# Designing a minibinder for a Micromonospora TriTu immunity protein

The target is a TriTu family immunity protein from Micromonospora.

Target sequence: MSAELLKSFSYWVEEARPELVKEGFTVDVSVSPPGRPKPSIGVYLQLGERGSFLTLWESGECQLSTVDYASGSDPVESFCQVGSGDDLKRLLGLALSWSRGSPT

Starting binder: NKEEEEREFERLAEDFLDQANELVKKLKDPKLIELFKKLAKLQVRRFEKKGFNVESFEEFIEELLEELEQ

Predicted structure:
Amino acid sequence: MSAELLKSFSYWVEEARPELVKEGFTVDVSVSPPGRPKPSIGVYLQLGERGSFLTLWESGECQLSTVDYASGSDPVESFCQVGSGDDLKRLLGLALSWSRGSPT
Amino acid sequence: NKEEEEREFERLAEDFLDQANELVKKLKDPKLIELFKKLAKLQVRRFEKKGFNVESFEEFIEELLEELEQ
Repeated sequence: MSAELLKSFSYWVEEARPELVKEGFTVDVSVSPPGRPKPSIGVYLQLGERGSFLTLWESGECQLSTVDYASGSDPVESFCQVGSGDDLKRLLGLALSWSRGSPT
Repeated sequence: NKEEEEREFERLAEDFLDQANELVKKLKDPKLIELFKKLAKLQVRRFEKKGFNVESFEEFIEELLEELEQ
């Protein structure tokens, strides 16, 4: 279950990367160091002055942080539990909408 | 068990900041250093809100900040 969530997340991000980069996004993927008891993947997305950092652990914990560099406001954090690929797509969609100008 | 909950919370927070730190080092953008500092501050607030001890966590944060300042 959990290892498949990380693979799905990674796959979805890599599938979207070419179009996101064409749109102007910075896309960066970071994996946890080897040997950690609970593997995780972090994804950073930025378009213009709006960025987001989304971290998923293999057991389904997820943290989304959004930031507006133009305003200087503190990042906004959300925490949730992810159980499916649909949950991942929804969370990534929130991060993308944030960068494209939607309110949080 | 509250002690187990605190250890797991600390481990996840440390993993999160480790990944944010790797992002900052990879991209080498000064805006990301400021983001890292803000994210670290929010994690400390989360510790305080739960009544967990923050001293060792703040030491961990300072070590990461020293790495970024090189």

Every structure and outcome here is a computer prediction, and none has been measured in the laboratory.

## Around the target's Tyr44 and Tyr69

Leu32→Gln is predicted to be unfavorable for binding. In the starting design, the first lead, Leu32 in binder helix 2 rests against target Tyr44. The mutant cannot be placed reliably on the target, so its contacts are unknown. A polar amide is probably a poor substitute for leucine against an aromatic ring.

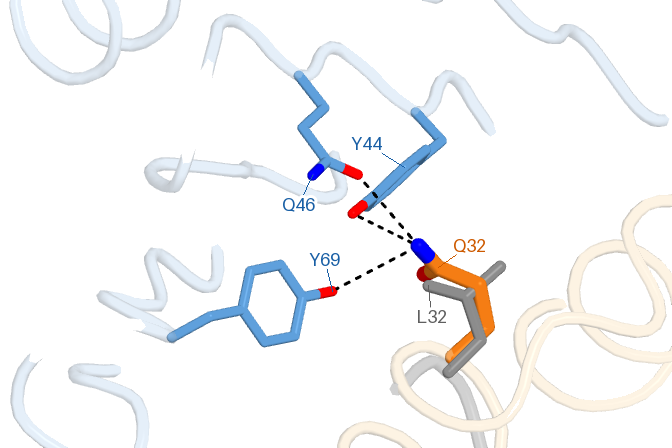
Leu32→Gln with target Tyr44, Gln46 and Tyr69, showing the old side chain in gray, the new one in orange and target residues in blue. Dashes in these pictures mark polar contacts in a single prediction; the text goes by what most predictions agree on, which may be fewer bonds.

With the current lead as the baseline, Lys31→Tyr lowers predicted affinity. The lysine, also in helix 2, forms a salt bridge with target Glu49 and lies against target Tyr69. This mutant also lacks a trustworthy pose. Tyrosine has no positive charge to offer the glutamate, which may account for the drop.

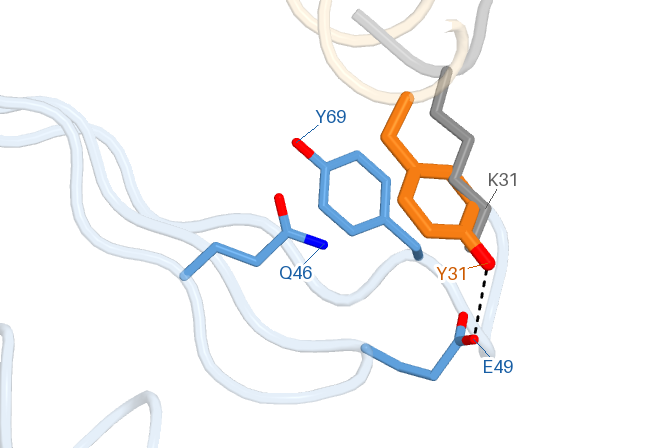
Lys31→Tyr with target Gln46, Glu49 and Tyr69.

Phe16→Leu + Lys31→Phe makes predicted binding much weaker. Phe16, in binder helix 1, nestles against target Phe53, Trp57 and Gln63, a patch that a smaller leucine might cover less well. The other swap removes the charge facing target Glu49. With no dependable pose and both swaps made together, the loss cannot be assigned to either.

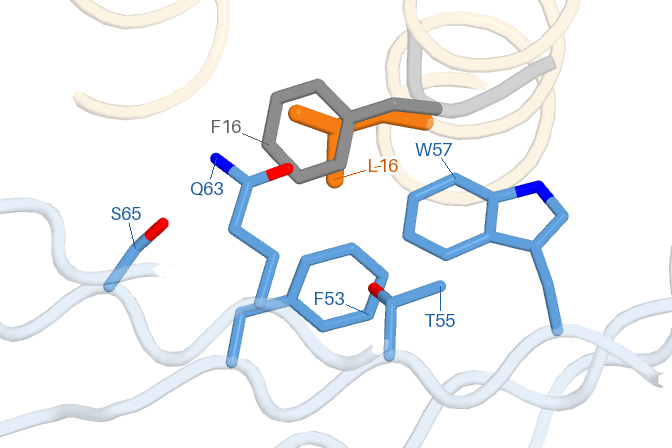
Phe16→Leu with target Phe53, Thr55, Trp57, Gln63 and Ser65.

## Helix 1 on the target's strands

The Ala20→Leu mutant, modelled in complex with the target, appears to be a stronger binder. Both side chains touch target Phe53, but leucine offers the ring more nonpolar surface and probably fits more snugly. Elsewhere, binder Gln19 gains a hydrogen bond to target Ser30, and binder Leu39 reaches target Ser65 and Glu77. This mutant becomes the current lead.

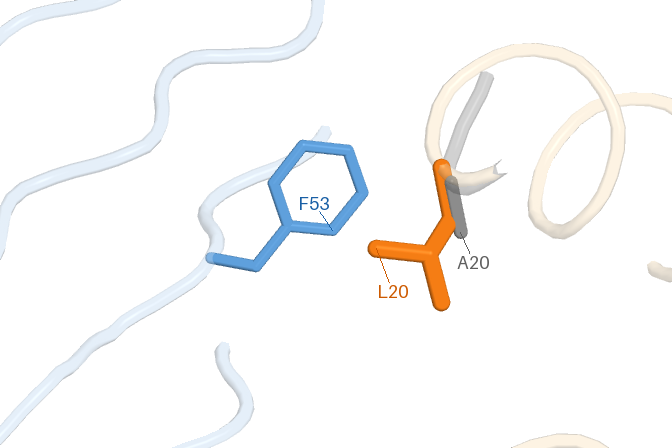
Ala20→Leu with target Phe53.

The Lys26→Gln mutant is expected to associate less readily than the current lead. Glutamine still lies against target Asp28 but loses the salt bridge that lysine makes with it. Binder Leu23 and Leu27 pick up contacts with target Ser30 and Thr26, respectively, yet these apparently do not make up for the missing charge. Lys26 stays.

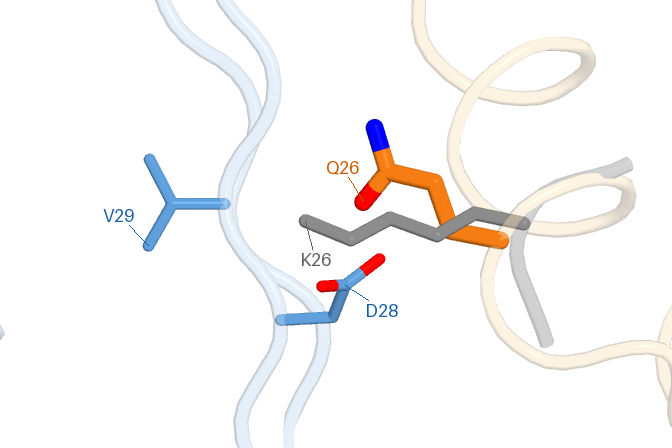
Lys26→Gln with target Asp28 and Val29.

Leu20→Pro gives a worse binder in the prediction. Proline still touches target Phe53, but it lacks the backbone NH that a helix needs and may distort helix 1. Contacts do shift along that helix: binder Glu8 loses its salt bridge to target Lys38, and binder Leu12 and Asp15 come away from target Trp57. Some contacts are gained, including those of binder Gln19 with target Ser40 and Ile41.

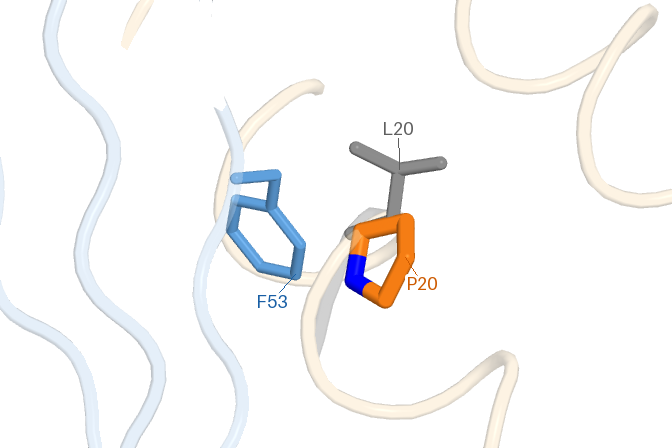
Leu20→Pro with target Phe53.

## Packing along both helices

Leu32→Phe + Arg46→Ala is computed to be unfavorable. Phenylalanine keeps the contact with target Tyr44, whereas alanine gives up the arginine's contact with target Phe79. Binder Leu35 also leaves target Pro75. Either the bulkier ring or the shortened side chain could be loosening helix 2, and this mutant cannot separate them.

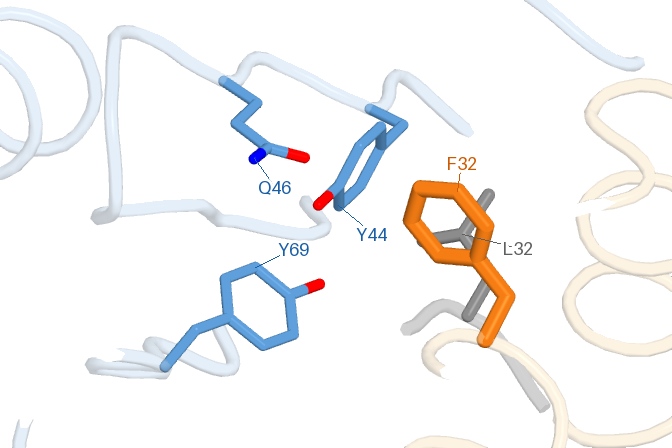
Leu32→Phe with target Tyr44, Gln46 and Tyr69.

Measured against the current lead, Leu20→Tyr lowers the predicted affinity. Tyrosine still meets target Phe53, but the surrounding contacts rearrange. Binder Leu39 loses target Ser65, while new contacts form with target Ser32, Pro37 and Tyr69. Taken with alanine and proline, this suggests that position 20 suits a medium-sized, helix-friendly hydrophobic residue.

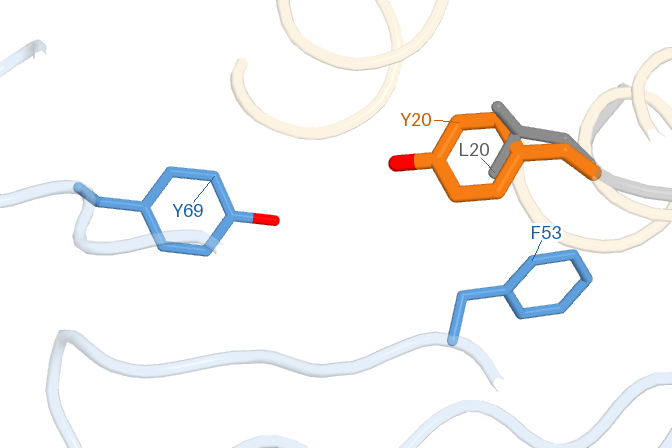
Leu20→Tyr with target Phe53 and Tyr69.

Lys31→Phe, on its own, makes modelled binding weaker. Both side chains lie against target Tyr69. Over in helix 1, binder Gln19 loses target Phe53 and moves its hydrogen bond from the backbone of target Ser40 to that of Gly42. The salt bridge to target Glu49 is absent from this model of the lead, so the local contacts do not explain the drop, though a positive charge near that glutamate may still help.

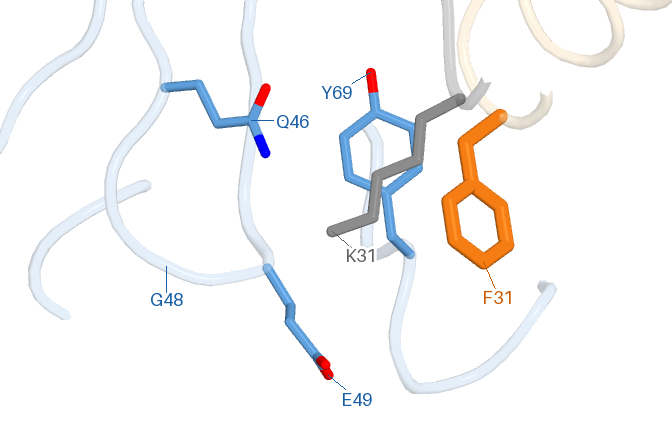
Lys31→Phe with target Gln46, Gly48, Glu49 and Tyr69.

The Leu12→Phe + Leu23→Glu mutant appears, in the model, to be a far weaker binder. In the lead, Leu12 touches target Trp57, and Leu23 sits among target Asp28, Tyr44 and Phe53. No reliable pose emerges for the mutant. A glutamate beside an aspartate and aromatic rings would risk both repulsion and a buried charge, but the phenylalanine may contribute too.

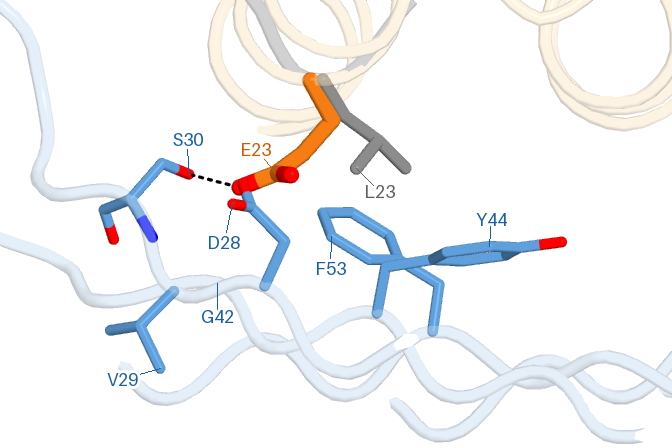
Leu23→Glu with target Asp28, Ser30, Gly42, Tyr44 and Phe53.

With Leu12→Lys + Leu23→Ile, the binder is predicted to associate more readily than the current lead. Lysine keeps the contact with target Trp57 and adds a salt bridge to target Glu61, an arrangement suited to its long carbon chain and charged tip. Isoleucine retains target Asp28, Tyr44 and Phe53 and also touches Ser30.

Elsewhere, binder Gln43 gains a hydrogen bond to target Gln63 and binder Leu27 meets target Thr26, while binder Gln19 loses target Phe53. Neither swap is tested alone, so the credit belongs to the pair. Both join Leu20 in the current lead.

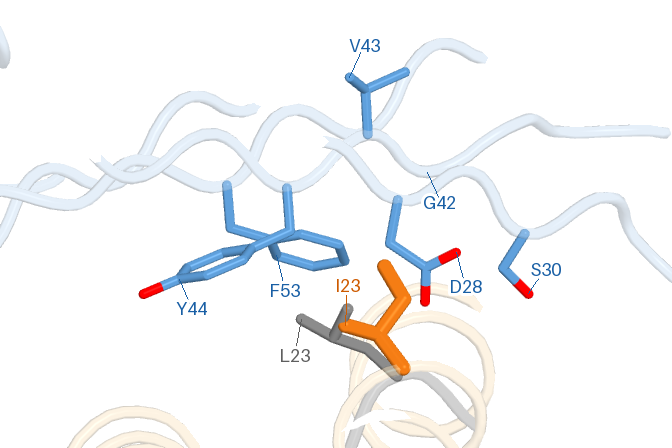
Leu23→Ile with target Asp28, Ser30, Gly42, Tyr44 and Phe53.

Lys31→Phe + Leu42→Ala yields a worse predicted binder. Phenylalanine stays against target Tyr69 but forfeits the salt bridge to target Glu49, which this lead does show. Alanine only grazes target Glu77, where leucine made fuller contact. Lys31→Phe was already unfavorable in the previous lead, so any separate cost of the alanine is unclear.

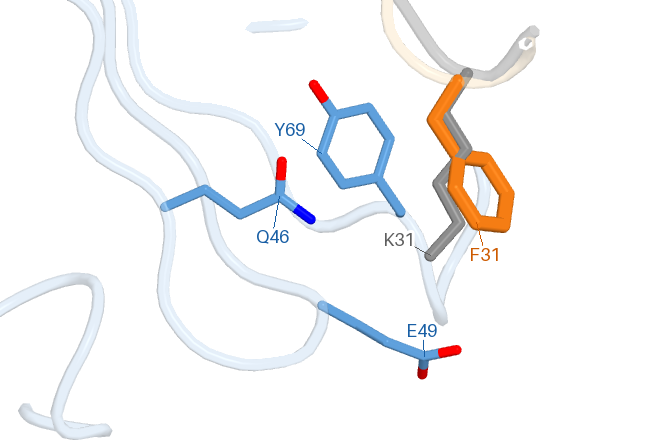
Lys31→Phe with target Gln46, Glu49 and Tyr69.

Leu39→Tyr is strongly unfavorable in the prediction. This helix 2 leucine fits against target Ser65, Pro75 and Glu77, and tyrosine keeps only Ser65 and Pro75. Binder Arg46 gains a salt bridge to target Glu77, but binder Gln43 loses its hydrogen bond to target Gln63. Binder Lys12 and Lys26 also stop packing against target Glu61 and Asp28. Losses on both helices suggest that the larger ring disturbs how the whole binder sits.

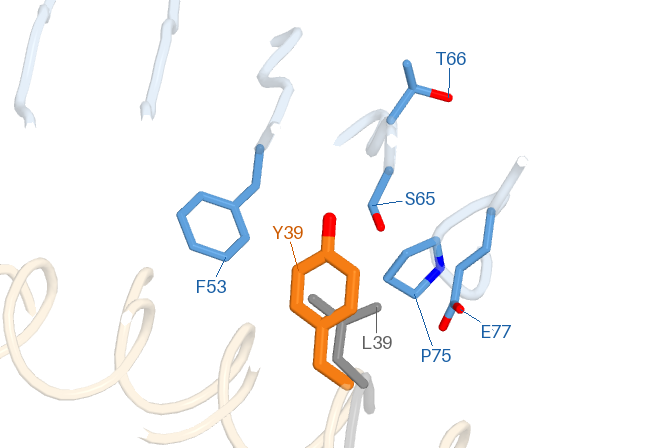
Leu39→Tyr with target Phe53, Ser65, Thr66, Pro75 and Glu77.

## Helix 1 from the Pro37 loop to the Thr26 strand of the target

Relative to the current lead, Arg11→Ile leaves predicted affinity about at baseline. The arginine has no consistent partner on the target, and isoleucine adds a contact with target Pro37. A small contact at the rim of the interface probably counts for little. The swap is not kept.

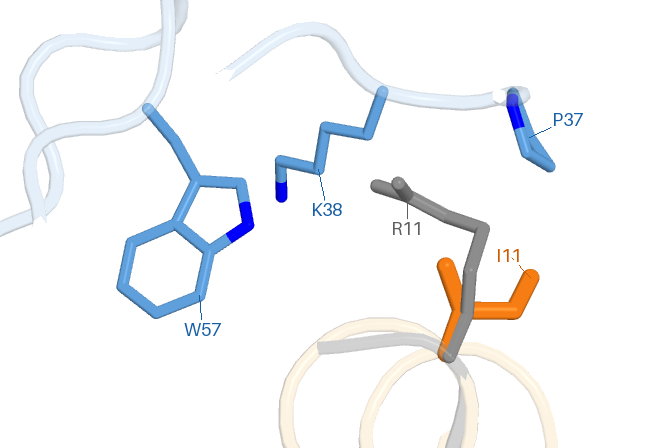
Arg11→Ile with target Pro37, Lys38 and Trp57.

Leu27→Thr makes little difference to computed binding. Leucine lies against target Thr26 and Tyr44, while the shorter threonine merely brushes target Asp28. Binder Ile23 trades target Tyr44 for Val29, and binder Phe16 and Gln19 gain target Thr55 and Gly42, respectively. Binder Lys12 and Lys26 lose some packing. These gains and losses may roughly cancel, and the lead keeps Leu27.

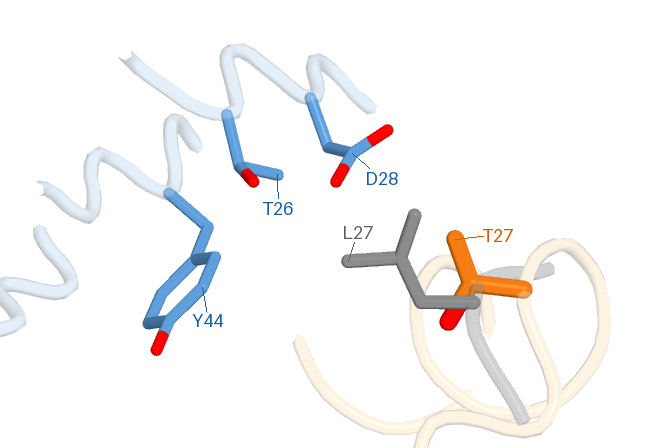
Leu27→Thr with target Thr26, Asp28 and Tyr44.

Modelled with the target, the Gln19→His mutant appears to be a far stronger binder. Glutamine forms hydrogen bonds to target Ser30 and Ser40 and to the Ser40 backbone, and it touches Ser30 and Val31. Histidine still bonds to both serines, with the backbone bond now going to Ser30. Its packing extends across target Ser30, Val31, Ser40, Ile41, Gly42 and Phe53.

The flat imidazole ring probably suits the shallow surface left by the serines and glycine, covering it while still supplying polar partners. This mutant becomes the current lead.

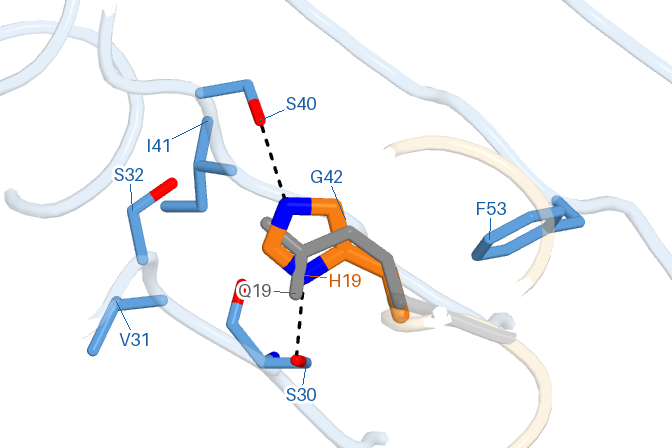
Gln19→His with target Ser30, Val31, Ser40, Ile41, Gly42 and Phe53.

## The whole interface

The best design overall carries Leu12→Lys + Gln19→His + Ala20→Leu + Leu23→Ile, all in helix 1. It is predicted to bind far better than the starting design, and its interface is modelled with confidence.

Final binder: NKEEEEREFERKAEDFLDHLNEIVKKLKDPKLIELFKKLAKLQVRRFEKKGFNVESFEEFIEELLEELEQ

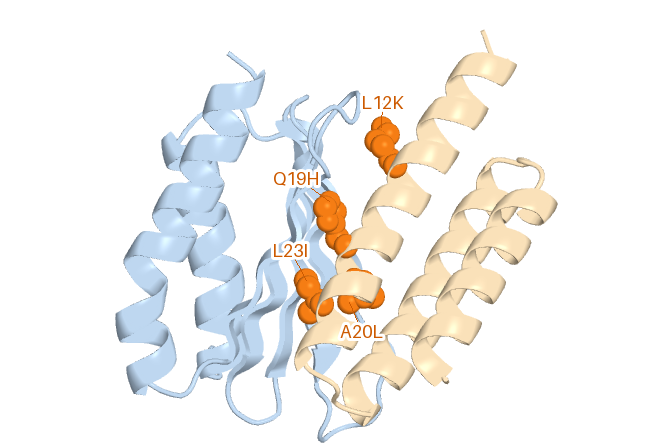
The final complex, with the target in pale blue, the binder in pale orange and the side chains that differ from the start as orange spheres.

The predictions favor a helix 1 that fits closely around target Phe53. Binder position 19 does best with histidine, which both packs and forms hydrogen bonds, and position 20 with leucine rather than alanine, proline or tyrosine. Phe16 and Ile23 complete this cluster, although neither position is varied alone. On helix 2, the models favor leucine at position 32 against target Tyr44 and at position 39 against target Ser65, Pro75 and Glu77.

Around this core, the predictions favor lysines facing the target's acidic residues: binder Lys26 at target Asp28, Lys31 near Glu49, and Lys12 at Glu61, the last supported only in combination with Ile23. Binder positions 11 and 27 tolerate the swaps tried there.

The models argue against aromatic residues at binder position 31, tyrosine at 20 or 39, proline at 20, and glutamine at 26 or 32. An acidic residue at position 23 also looks risky, though that evidence comes from a double swap.